The target is a DUF397 domain-containing protein from Kitasatospora.

Target sequence: MPTQIPAPGTDRATWHKARASSGTGGCVEVADFGDLVAVRDSKDLQRPPHLYPRNAWRDFTSRLRALGAVPFTTGQIQVTITADGTIALHDLIHHMAPHHYTAFEWDCFLDGVRSLEPELACA

Starting nanobody, numbered sequentially along the chain: QVQLVESGGGLVQSGDSLRLSCTASGRPFFLLNMGWYRQAPGKRRELVADISVYGKTNYADSVKGRFTISRDNTKDTVYLQMNSLKPEDTAVYYCNAFDVPTKEDYWGKGTQVTVSS

Here is the predicted structure of the unmutated complex.
Amino acid sequence: MPTQIPAPGTDRATWHKARASSGTGGCVEVADFGDLVAVRDSKDLQRPPHLYPRNAWRDFTSRLRALGAVPFTTGQIQVTITADGTIALHDLIHHMAPHHYTAFEWDCFLDGVRSLEPELACA
Amino acid sequence: QVQLVESGGGLVQSGDSLRLSCTASGRPFFLLNMGWYRQAPGKRRELVADISVYGKTNYADSVKGRFTISRDNTKDTVYLQMNSLKPEDTAVYYCNAFDVPTKEDYWGKGTQVTVSS
Repeated sequence: MPTQIPAPGTDRATWHKARASSGTGGCVEVADFGDLVAVRDSKDLQRPPHLYPRNAWRDFTSRLRALGAVPFTTGQIQVTITADGTIALHDLIHHMAPHHYTAFEWDCFLDGVRSLEPELACA
Repeated sequence: QVQLVESGGGLVQSGDSLRLSCTASGRPFFLLNMGWYRQAPGKRRELVADISVYGKTNYADSVKGRFTISRDNTKDTVYLQMNSLKPEDTAVYYCNAFDVPTKEDYWGKGTQVTVSS
């Protein structure tokens, strides 16, 4: 057996963000683990990622691309606009804490989804 | 390859509390269902508590109300808070990780908990 410890907290996930999300601040980040897709807010890494079935995330991003706007619900995934204009992403089945994105962060993600960046849809 | 390191075991008196910790490495912790099992001499290993990647908890009947499992994804650590300990809680306690995508189990080496009257 390998002895001891690669560095604690070694994140073997490959996180992808929209190309438009370059620079500072937070963004939607997506990691592909096969049957599961992890989604996080890069500015709040203490909040656990949401883990969606691959087909649920694919269907959500397809609906987002078609509508080009929020709010809506696709299966277990709901996206809403809060009173102060932030975007909240909800897992309706597992009751994980919602991710909150600024409108700018979300617009960058939407741009990536509408530009068919393949890592974001995990299709 | 998930490595698990338990700590926090020891010798305590009946009625005392003890907190076990288990730190995981080698895979993103948020993909791991985590659990604690125990094995007393001459007995089979039994589930004590587990906590899913979604935070859903499950407890053996013998520990409900006394033990609490929790996870801290920022420290890659699962905890077992054991209150109101009894001599029958004496066992080696093993950390378990189940990697949800690969469906593989991993086990720690165990930490001894001994409760004297």

All structures and binding effects here are computed, and only experiments could confirm them.

Problem: The starting nanobody is the first template. What follows from swapping phenylalanine 30 to glutamine and leucine 31 to glycine, both in CDR1?

Solution: The pair is predicted to weaken binding greatly. Phe30 lies against the target's Trp15, Phe33, Ala38, Pro49 and Leu51, and Leu31 against its Phe33, but the variant has no reliable pose. Losing nonpolar surface probably matters, though the swaps cannot be judged separately.

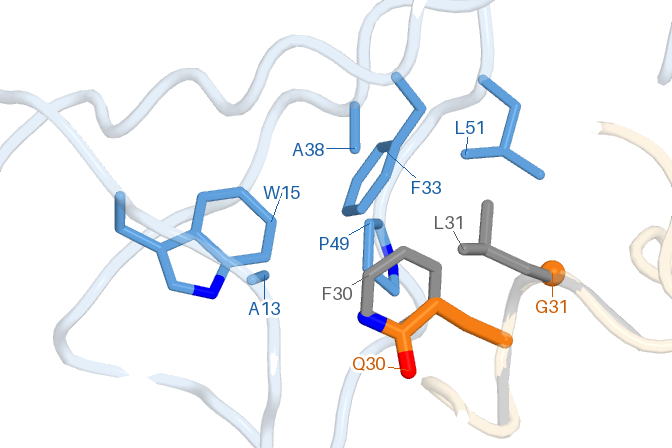
Phenylalanine 30 to glutamine and leucine 31 to glycine, overlaid on the earlier pose near target Trp15, Phe33 and Leu51, with old side chains gray, new ones orange and target residues blue. In every panel, a dashed line is a polar contact in that particular model; the text counts only contacts that most of the models share.

Problem: What does swapping tyrosine 54 to leucine in CDR2 do?

Solution: This variant is predicted to bind far more weakly. Tyr54 contacts the target's Leu51, His94 and Met96 and hydrogen-bonds to the Leu51 backbone. With leucine, which lacks both ring and hydroxyl, no convincing complex emerges.

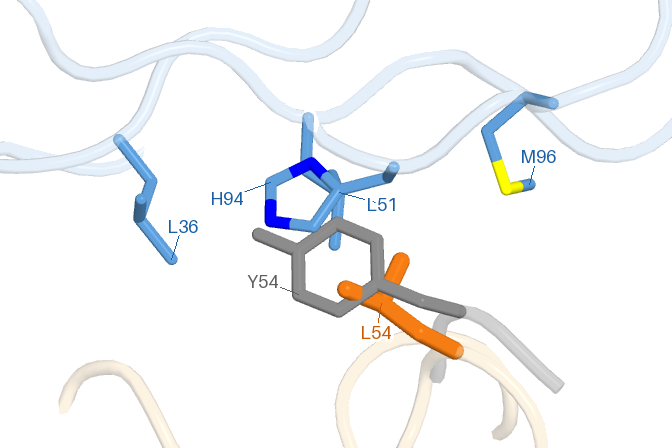
Tyrosine 54 to leucine, with target Leu51, His94 and Met96.

Problem: How does swapping phenylalanine 30 to tyrosine affect the nanobody?

Solution: It is predicted to weaken binding. Tyr30 gains a hydrogen bond to the target's Asp11 and keeps Phe33 and Pro49, but loses Trp15, Ala38 and Leu51. The hydroxyl apparently costs the ring its fit in this nonpolar patch.

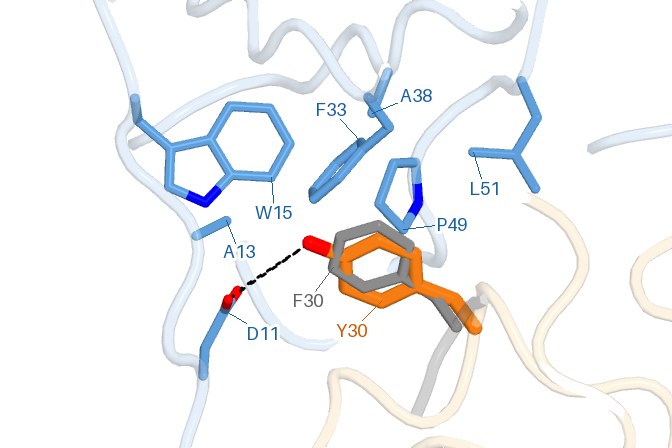
Phenylalanine 30 to tyrosine, with target Asp11, Trp15, Phe33 and Pro49.

Problem: What about phenylalanine 30 to tryptophan?

Solution: Much weaker binding is predicted. The seat against the target's Trp15 and Phe33 gives way to an uncertain pose. The larger ring system may not fit the space that phenylalanine fills.

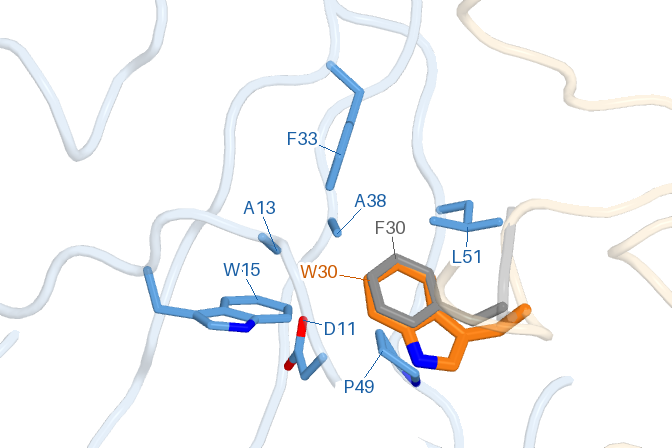
Phenylalanine 30 to tryptophan, with target Trp15, Phe33 and Ala38.

Problem: In CDR2, what comes of valine 53 to alanine together with tyrosine 54 to glutamate?

Solution: These swaps are predicted to weaken binding severely. Both original residues cover the target's Leu51, and the variant cannot be placed with confidence. Trimming one and charging the other plausibly spoils that cover, but their shares are unknown.

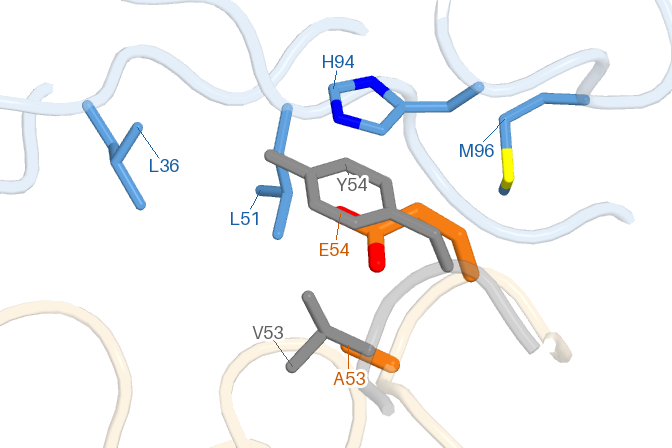
Valine 53 to alanine and tyrosine 54 to glutamate, with target Leu51, His94 and Met96.

Problem: How does leucine 31 to phenylalanine fare in CDR1?

Solution: The nanobody is predicted to bind much more weakly. Leu31 rests on the target's Phe33. Two rings could stack in principle, yet no dependable pose results, perhaps because the rigid ring crowds the site.

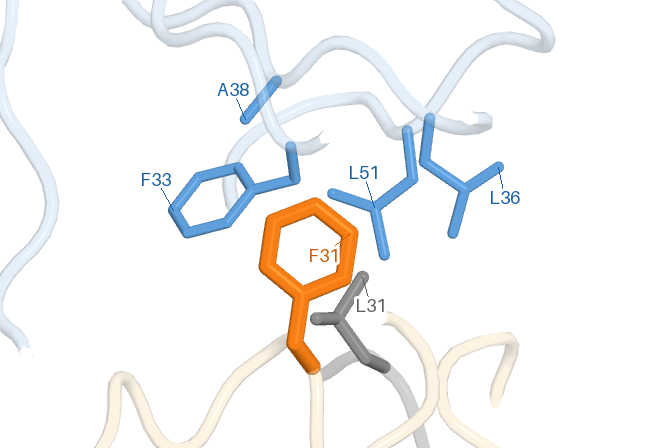
Leucine 31 to phenylalanine, with target Phe33, Leu36 and Leu51.

Problem: What happens on swapping phenylalanine 30 to leucine?

Solution: The swap is predicted to weaken binding sharply. The contacts spanning the target's Trp15 to Leu51 are replaced by no well-defined arrangement. Since leucine is also hydrophobic, the site seems to need phenylalanine's size and flat shape too.

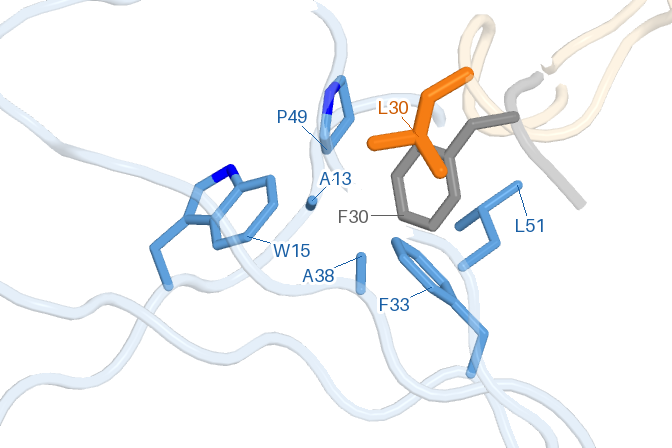
Phenylalanine 30 to leucine, with target Trp15, Phe33 and Pro49.

Problem: In CDR3, what is the effect of proline 101 to valine?

Solution: This is predicted to strengthen binding, and the variant becomes the template. Pro101 packs against the target's Phe33, whereas Val101 only grazes Phe33 and Leu36. The binder's Tyr54 also loses its hydrogen bond, and its Val100 loosens from target Leu36. These contacts do not explain the gain; releasing proline's backbone constraint might.

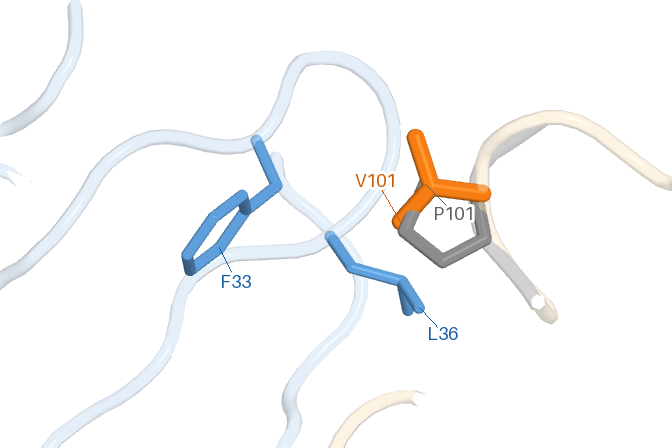
Proline 101 to valine, with target Phe33 and Leu36.

Problem: With Val101 in place, what does leucine 31 to phenylalanine do?

Solution: Again, the variant is predicted to bind far more weakly. Leu31 now reaches the target's Leu51 as well as Phe33, while phenylalanine leaves the pose unresolved. The repeat supports the idea of limited room here.

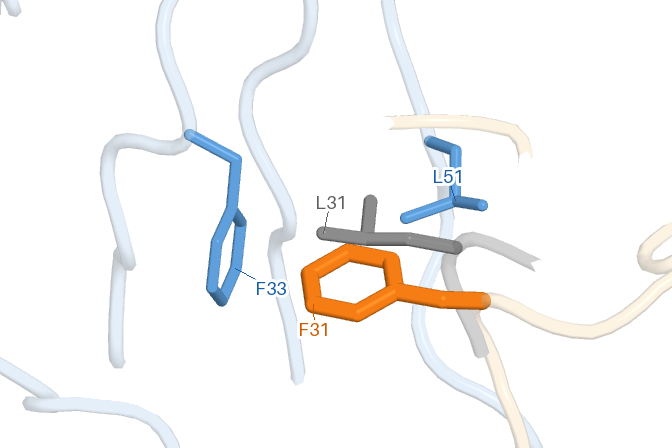
Leucine 31 to phenylalanine, with target Phe33 and Leu51.

Problem: What results from glycine 26 to leucine in CDR1 plus glycine 55 to leucine in CDR2?

Solution: The variant is predicted to bind more tightly, so both swaps enter the template. Gly26's backbone hydrogen bond to the target's Arg12 disappears, and Leu26 finds no lasting partner. Leu55 meets the target's Met96, where glycine had no steady contact. That nonpolar pairing could explain the gain, but neither swap is tested alone.

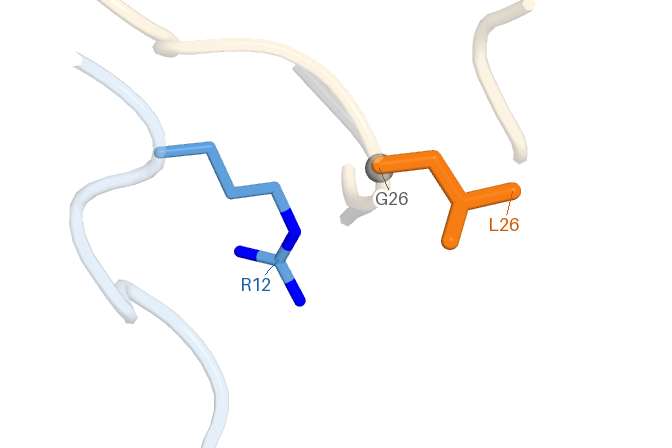
Glycine 26 to leucine, with target Arg12.

Problem: How does CDR2 respond to valine 53 to tyrosine?

Solution: The swap is predicted to weaken binding considerably. Tyr53 contacts the target's Leu51 as valine does, but the binder's Tyr54 loses Leu51 and its Leu55 loses Met96. The bulky ring seems to displace its neighbours.

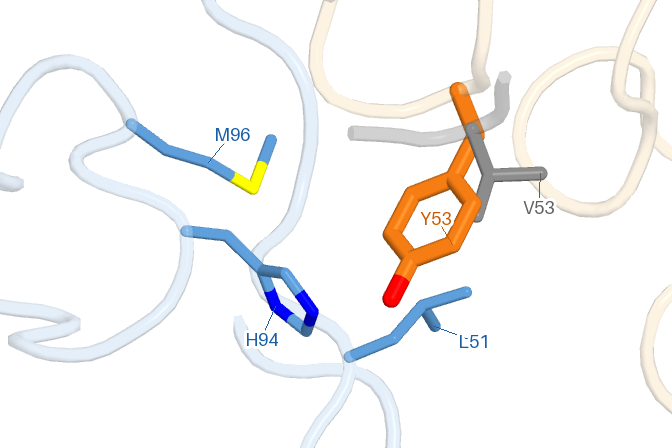
Valine 53 to tyrosine, with target Leu51, His94 and Met96.

Problem: What does valine 100 to isoleucine do in CDR3?

Solution: Predicted binding is essentially unchanged, and the template keeps valine. Isoleucine's extra carbon turns a glancing contact with the target's Leu36 into proper packing, which apparently adds little.

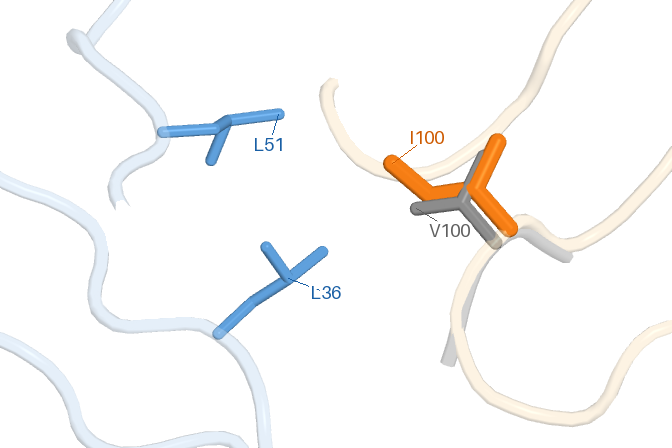
Valine 100 to isoleucine, with target Leu36 and Leu51.

Problem: What is the outcome of tyrosine 54 to serine?

Solution: This variant is predicted to bind much more weakly. Ser54 keeps the target's His94 but loses Leu51 and Met96, and the binder's Leu55 also leaves Met96. Taken with the leucine variant, this suggests that the broad ring matters more than a hydroxyl or hydrophobicity alone.

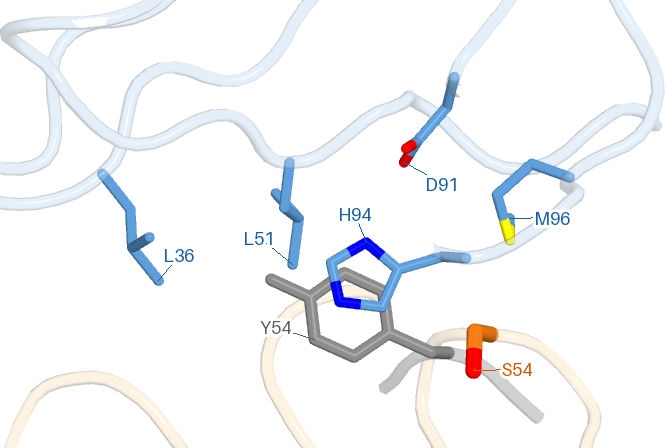
Tyrosine 54 to serine, with target Leu51, His94 and Met96.

Problem: How does valine 101 to methionine compare with the template?

Solution: It is predicted to weaken binding. Met101 packs against the target's Phe33 and Leu36, which valine only brushes, so the contacts do not account for the loss. Holding a long, flexible side chain still may carry a cost.

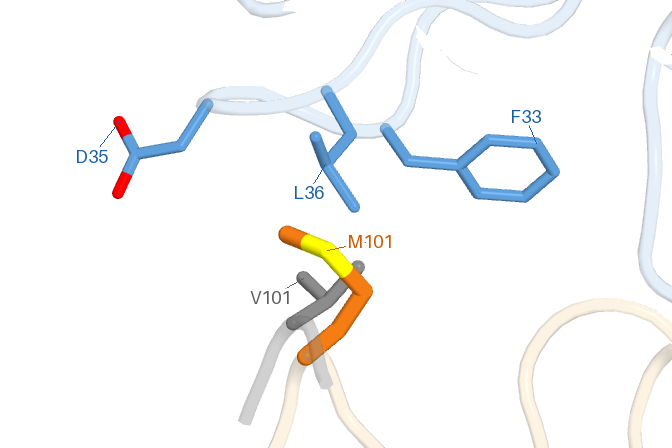
Valine 101 to methionine, with target Phe33 and Leu36.

Problem: In CDR1, what follows from leucine 26 to isoleucine?

Solution: The swap is predicted to strengthen binding and joins the template. Leu26 has no stable contact, and Ile26 only skims the target's Arg12. However, the pose shifts, bringing framework residues Val5, Thr23 and Ser25 onto the target's Pro6. Branching near the backbone may help indirectly by shaping the loop.

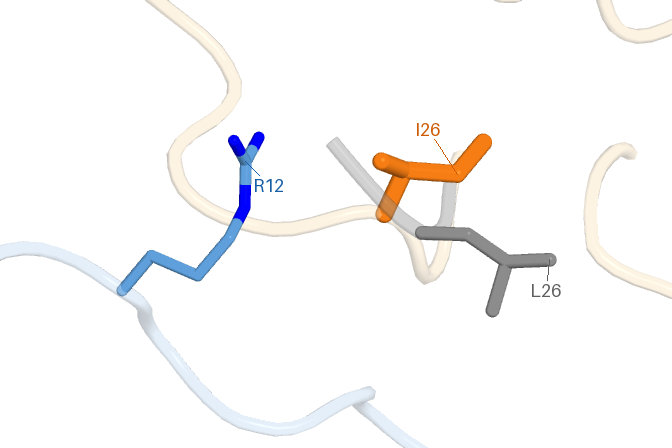
Leucine 26 to isoleucine, with target Arg12.

Problem: What happens with phenylalanine 30 to glutamate?

Solution: Far weaker binding is predicted. Of phenylalanine's target partners, Glu30 retains only Pro49, and the framework's contacts with target Pro6 vanish. A charged group probably suits this nonpolar patch poorly.

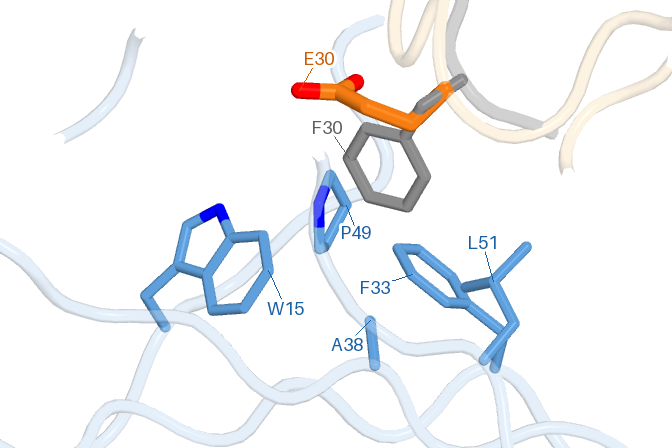
Phenylalanine 30 to glutamate, with target Trp15, Phe33 and Pro49.

The best design carries glycine 26 to isoleucine, glycine 55 to leucine and proline 101 to valine. It has a confidently modelled interface and is predicted to bind far more tightly than the starting nanobody.

Final sequence: QVQLVESGGGLVQSGDSLRLSCTASIRPFFLLNMGWYRQAPGKRRELVADISVYLKTNYADSVKGRFTISRDNTKDTVYLQMNSLKPEDTAVYYCNAFDVVTKEDYWGKGTQVTVSS

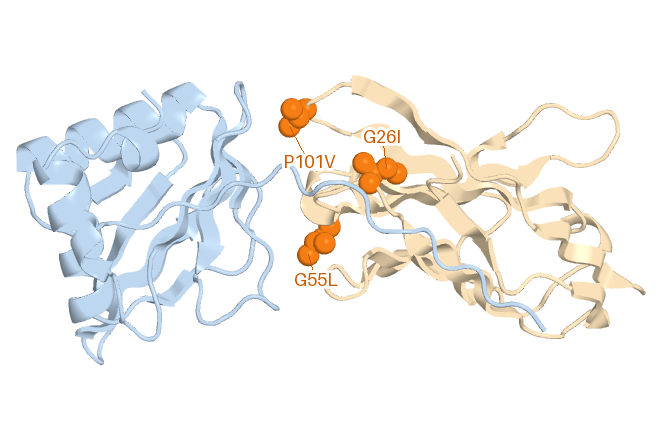
The final complex, with the target pale blue, the binder pale orange and side chains that differ from the start as orange spheres.

The predictions favor a closely fitted nonpolar core. Binder Phe30 covers the target's Trp15, Phe33, Ala38, Pro49 and Leu51, and no tested replacement matches it. Binder Tyr54 spreads its ring across target Leu51, His94 and Met96. Around these, the models prefer aliphatic side chains on the binder: Leu31 and Val53 against target Leu51, Val101 against target Phe33 and, less certainly, Leu55 against target Met96.

At the edge, isoleucine is favored over leucine at binder position 26, accompanying framework packing on target Pro6. The final model also has binder Arg27 lying along target Pro8 to Asp11 and binder Asp99 forming a salt bridge with target Arg12, though no swap tests either.

The predictions argue against polar or differently sized residues at binder position 30, losing the ring at 54, aromatic bulk at 31 or 53, and methionine at 101. An added contact or hydrogen bond is not expected to help if it disturbs the core's fit.